The target is a type II toxin-antitoxin system MqsA family antitoxin from Chloroflexota, or possibly one domain of it.

Target sequence: MRCGICNYTPLELTTTTMEEWDGDELVVIEEVPVEKCPQCGEEYFKPEVLEELEALIERRRQLPQLQPEAILQVPVFKFALAV

Starting binder: GLLKHLKKKYAKEKDKEKARELLRLFEENENDKIKARDIGRAIFKIIIANAGENYFPLAILRRIYGPEGYSNSEAKKKLLVELLRVFGVEV

Here is the predicted structure of the unmutated complex.
Amino acid sequence: MRCGICNYTPLELTTTTMEEWDGDELVVIEEVPVEKCPQCGEEYFKPEVLEELEALIERRRQLPQLQPEAILQVPVFKFALAV
Amino acid sequence: GLLKHLKKKYAKEKDKEKARELLRLFEENENDKIKARDIGRAIFKIIIANAGENYFPLAILRRIYGPEGYSNSEAKKKLLVELLRVFGVEV
Repeated sequence: MRCGICNYTPLELTTTTMEEWDGDELVVIEEVPVEKCPQCGEEYFKPEVLEELEALIERRRQLPQLQPEAILQVPVFKFALAV
Repeated sequence: GLLKHLKKKYAKEKDKEKARELLRLFEENENDKIKARDIGRAIFKIIIANAGENYFPLAILRRIYGPEGYSNSEAKKKLLVELLRVFGVEV
């Protein structure tokens, strides 16, 4: 496969971490296989990988005993200009 | 830009009909951040199912799945429409 931005080939097989929103919940999915351009850094996903990501979210909704690897606490702040 | 590497493919006719319905729902719900995001994901699932061997760059995924898509619902709609057109859906 050839990079769609810089035309470099071949792309590097590696993994990435994805953040997905499932309603109001943030779900982090690690070790997602991607092909990365070593020249520009763009990452490419096969359709079958994207289908598996969607299937994981659906299984999580249907299987309440599905155990995550970790639970993250994420502080949220609103931006405000100092007065 | 983002779509120039995608090869045209023709979606199944039933998927075209479903995608058009979901686009109407997206427009009707664009002020509800959670619903608009979920509808956008449903449209993208149809695109994925009809993508063949087309690969998707992270930049597309961030625009569809990202938490920041709320304030740019028109941009997300434009991207989804462009993707559907690559797969033969008239919108």

All structures and binding changes described here are computed predictions for each variant, not measurements.

The first mutant changes the binder's K to R at position 45 and P to S at position 67, where the old residues rest against target E54 and W21, respectively. The result is a predicted gain, and this becomes the working design. S67 still touches W21, while R45 forms salt bridges with target E54 and E58. Arginine probably suits this acidic patch, though neither mutation is tested alone.

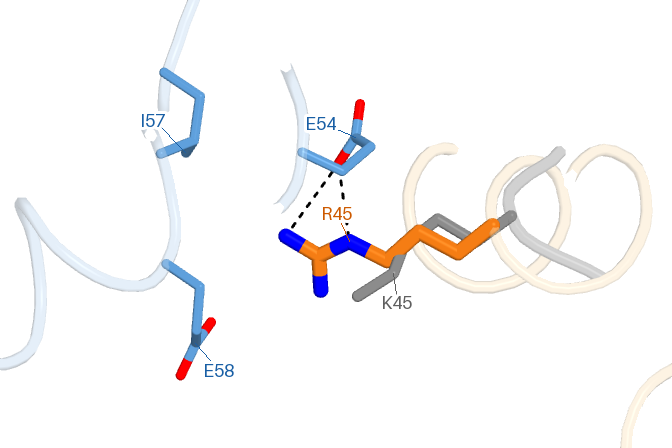
K to R at position 45 near target E54, I57 and E58, with the old side chain gray, the new one orange and target residues blue. In every panel, a dashed line is a polar contact in that particular model; the text counts only contacts that most of the models share.

Next comes I to N at position 34, in helix 2, where isoleucine only grazes target G23 and D24. The predicted effect is positive, and the mutation is kept. N34 lies against G23 and hydrogen bonds to D24, suggesting that a small amide suits this polar loop.

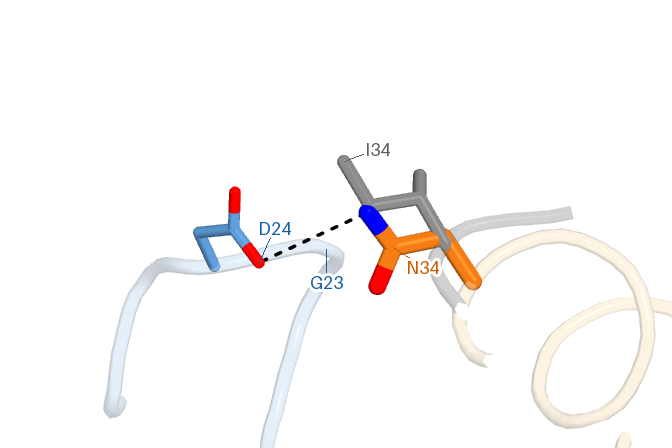
I to N at position 34, beside target G23 and D24.

A loop mutant combines F to K at position 56 with P to R at position 57. F56 touches target L50 and pairs backbones with target F45, while P57 contacts target E42 and Y44. A large predicted loss follows. The binder cannot be placed reliably, perhaps because the loop needs the ring's packing or proline's rigidity.

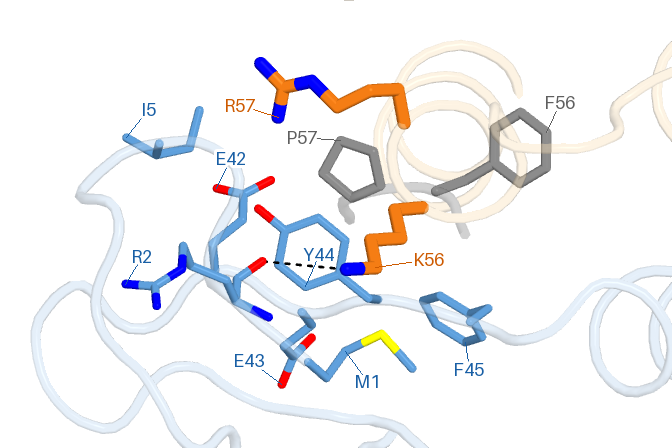
F to K at position 56 and P to R at position 57, near target E42 through F45.

In helix 2, R to K at position 37 accompanies D to L at position 38. R37 touches target W21 and hydrogen bonds to the G23 backbone; D38 pairs with target R61. The mutant is predicted to diminish binding sharply. The binder shifts, K37 scarcely reaches W21, and L38 finds no lasting partner. Either lost polar link could be responsible.

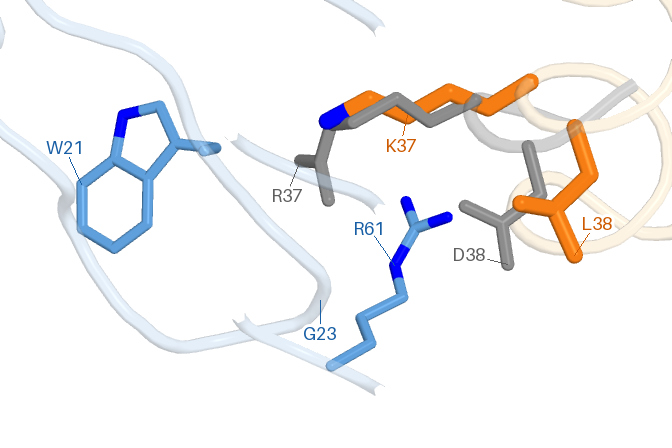
R to K at position 37 and D to L at position 38, with target W21, G23 and R61.

F to Y at position 56 adds a hydroxyl to the residue that meets target F45 and L50. The predicted effect is strongly negative. No reliable bound arrangement emerges, so contacts offer no explanation, though the site may tolerate polarity poorly.

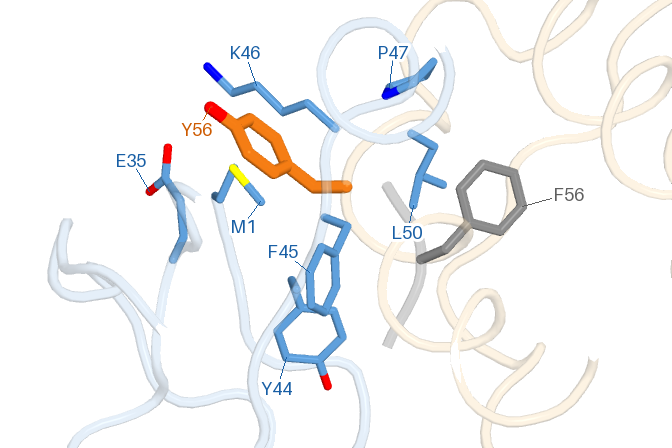
F to Y at position 56, overlaid on the earlier design's pose near target F45, P47 and L50.

Y to F at position 55 removes a hydroxyl from a loop residue that touches target M1 and Y44 and hydrogen bonds to the R2 backbone. This brings a large predicted loss. F55 retains the packing and adds target E35 and K46, but the R2 bond disappears, as do binder N34's contacts. The hydroxyl may help position the loop.

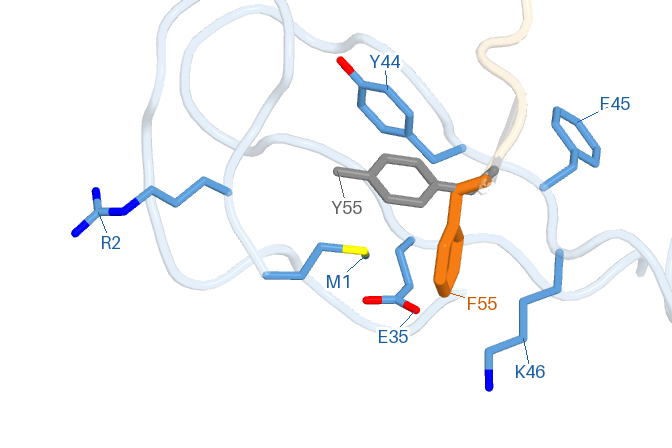
Y to F at position 55, near target M1, R2, E35 and Y44.

A to Q at position 59 lengthens a helix 3 residue that just brushes target E42. The predicted effect is negative. Q59 hydrogen bonds to E42, but binder N34 leaves target G23 and D24, so the new bond may cost fit elsewhere.

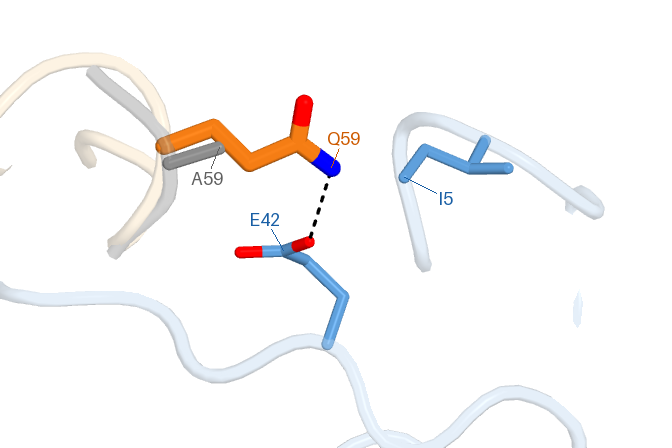
A to Q at position 59, with target I5 and E42.

Another mutant pairs Y to K at position 55 with L to D at position 58. Y55 meets target M1, R2 and Y44; L58, in helix 3, touches target M18 and F45 and bonds through its backbone to E42 and E43. Together the mutations are predicted to diminish binding. K55 trades the R2 bond for a salt bridge with target E35, while D58 loses M18 and approaches the like-charged E43. Repulsion plausibly contributes, but the two effects cannot be separated.

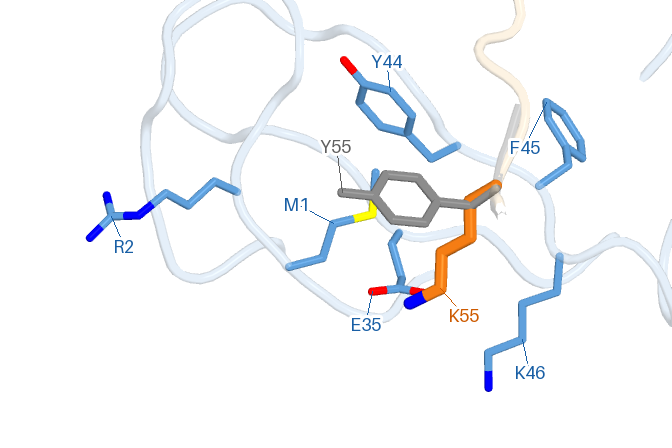
Y to K at position 55, near target M1, E35, F45 and K46.

F to W at position 44 enlarges a helix 2 ring resting on target L50. The outcome is a predicted loss. W44 still meets L50, but binder N34 loses its contacts and binder R37 slips off target W21. The extra bulk may displace the helix.

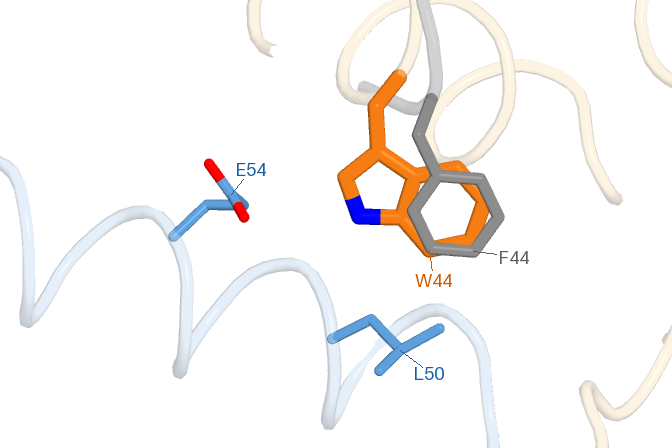
F to W at position 44, with target L50 and E54.

Near the binder's N terminus, H to F at position 5 replaces a residue touching target G4 and Y44. Its predicted effect is negative. F5 keeps both partners, so local contacts do not explain this; farther away, binder N34 and Y55 lose their bonds to target D24 and R2.

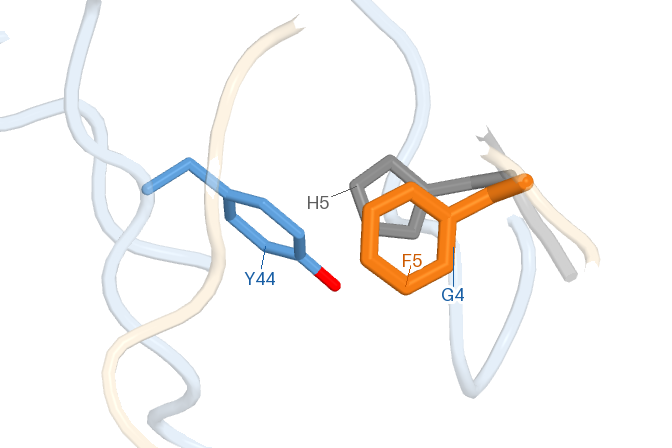
H to F at position 5, with target G4 and Y44.

A to G at position 49 removes a methyl group that hardly reaches target E51. This is predicted to diminish binding. The contacts are unchanged, but glycine's flexibility may destabilize helix 2.

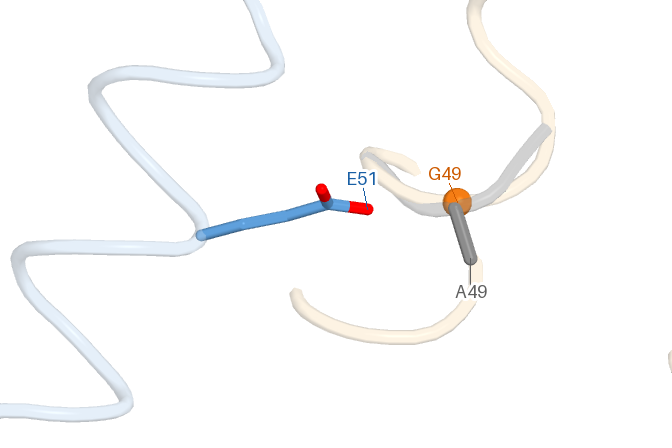
A to G at position 49, beside target E51.

G to L at position 52 adds a side chain where the binder's loop skims target P47. The predicted loss is large, and no dependable placement is found. The loop may require a backbone shape that glycine adopts more readily than leucine.

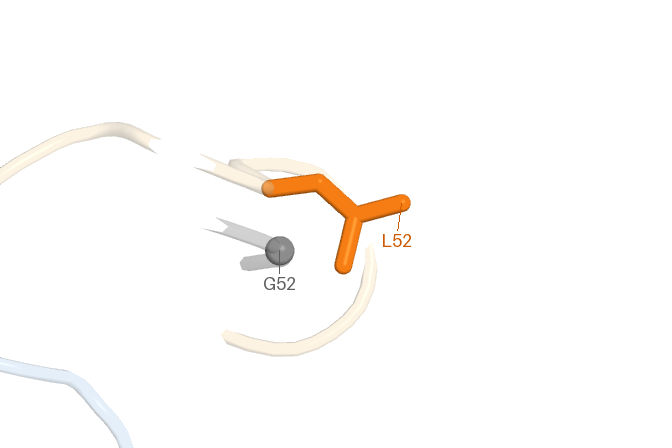
G to L at position 52, with no target residue near enough to draw.

L to Y at position 3 and S to A at position 71 alter a loop site and a helix 4 site, neither in steady contact with the target. The predicted effect is strongly negative. The new residues also lack steady contacts. Binder N34 and Y55 lose their bonds to target D24 and R2, but the cause of so large a change is unclear.

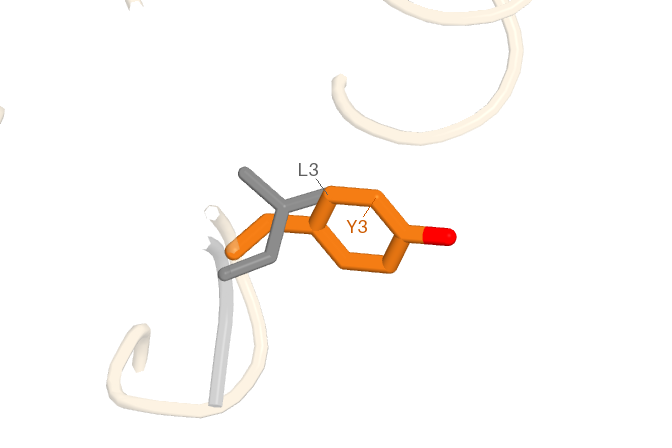
L to Y at position 3, with no target residue in drawing range.

Y to G at position 55 strips away the side chain facing target M1, R2 and Y44. A predicted loss results. G55 only grazes the target, although binder F44, I48 and F56 now touch target F45. Each replacement so far forfeits the R2 bond, which suggests that it matters but does not explain why phenylalanine fares worse than glycine.

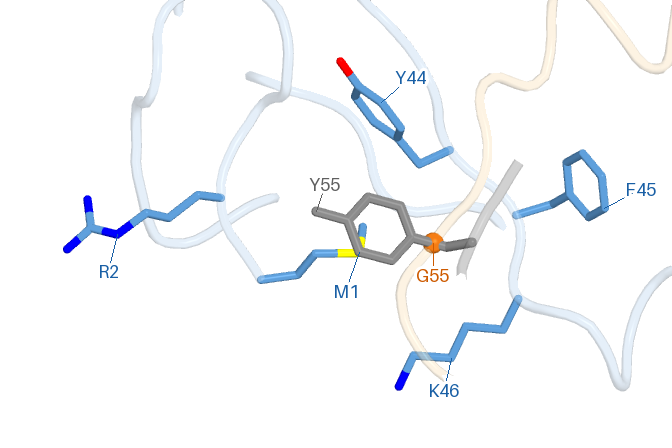
Y to G at position 55, near target M1, R2, Y44 and F45.

N to Q at position 34 comes with S to Y at position 67. N34 engages target G23 and D24, and S67 touches target W21. The pair is predicted to diminish binding greatly. Y67 still meets W21, whereas Q34 loses the D24 bond and only brushes target G23 and R61. Either larger side chain might fit poorly.

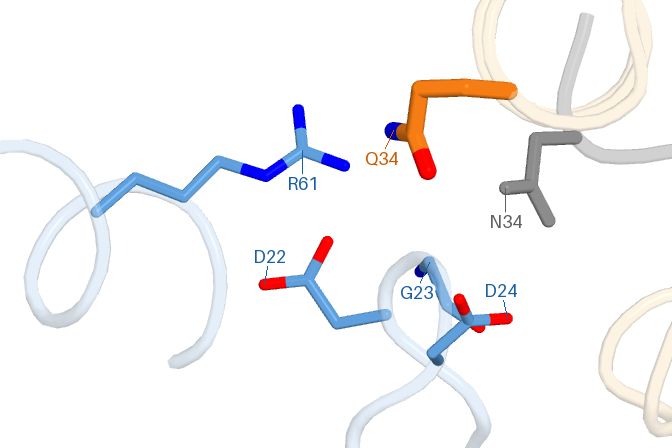
N to Q at position 34, with target D22, G23, D24 and R61.

L to K at position 58 puts a charge on the residue lying against target M18 and F45. It is predicted to boost binding and joins the working design. K58 preserves that packing and the backbone bonds, adding a salt bridge to target E43 and hydrogen bonds to target T16 and the T17 backbone. Lysine's hydrocarbon stem likely stands in for leucine while its amine reaches polar partners, consistent with the earlier loss involving short, acidic aspartate. Binder N34 loses its bond to target D24, so that bond appears dispensable.

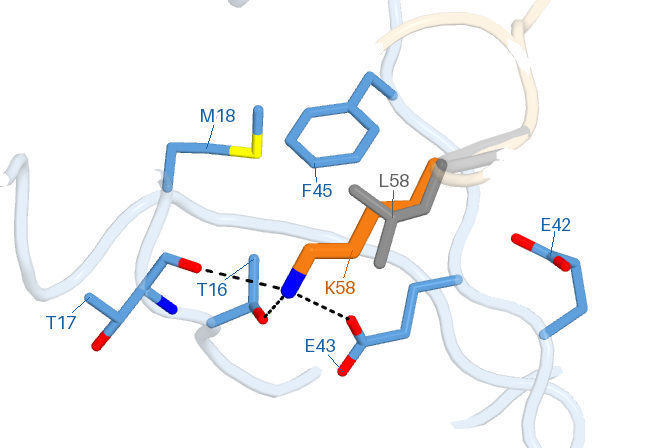
L to K at position 58, near target T16, T17, M18, E43 and F45.

D to E at position 38 lengthens the acid paired with target R61. Predicted binding is essentially unchanged, and the working design keeps D38. E38 holds the salt bridge and binder N34 regains its bond to target D24, but E38's closeness to acidic target D22 may offset any benefit.

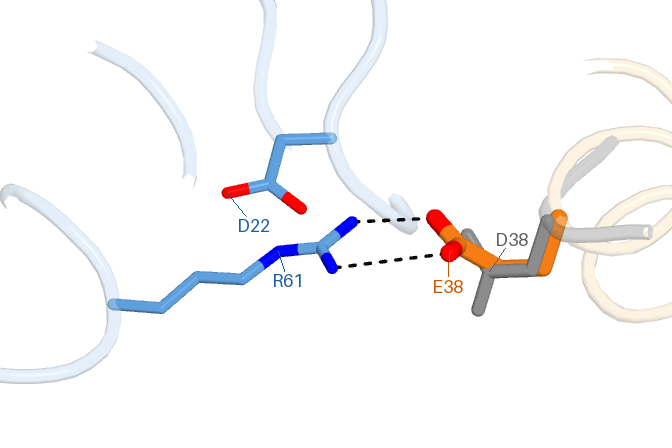
D to E at position 38, with target D22 and R61.

Y to F at position 55 and G in place of F at position 56 alter the loop residues that meet target M1, R2, Y44, F45 and L50. The mutant shows a large predicted loss and has no reliable placement. This agrees with earlier mutations at both sites, though the share of each is unknown.

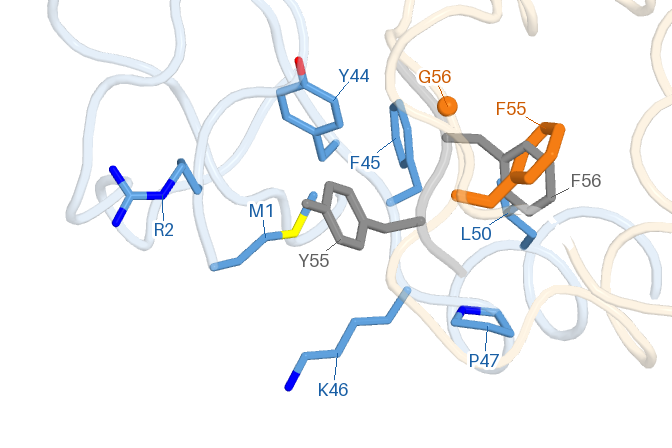
Y to F at position 55 and F to G at position 56, near target M1, R2, Y44, F45 and L50.

The best design overall carries I to N at position 34, K to R at position 45, L to K at position 58 and P to S at position 67. It shows a large predicted gain over the start, with a confidently modelled interface.

Final binder: GLLKHLKKKYAKEKDKEKARELLRLFEENENDKNKARDIGRAIFRIIIANAGENYFPKAILRRIYGSEGYSNSEAKKKLLVELLRVFGVEV

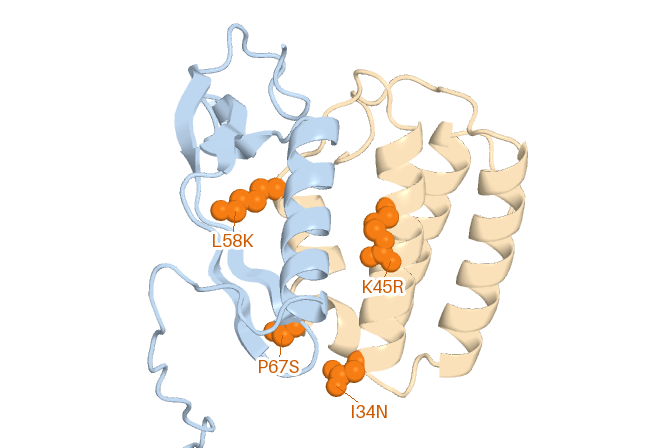
The final complex, with the target pale blue, the binder pale orange and side chains that differ from the start as orange spheres.

Against this target, the predictions favor a hydrophobic core bordered by matched charges. Binder F44, I48, F56 and L61 gather around target L50. Long basic side chains at binder positions 41, 45 and 58 reach target E20, E54 and E43, and an acid at position 38 meets target R61. Along the target's W21 to D24 stretch, the favored binder offers R37 and the small polar residues N34 and S67. Its loop fares best with G52, Y55, F56 and P57, while the backbones of positions 56 and 58 pair with target F45 and E43.

The predictions argue against altering those loop residues, enlarging positions 44 or 59, or placing phenylalanine at 5, glycine at 49 or, probably, an acid at 58. They favor polar contacts added with the existing packing and backbone bonds intact.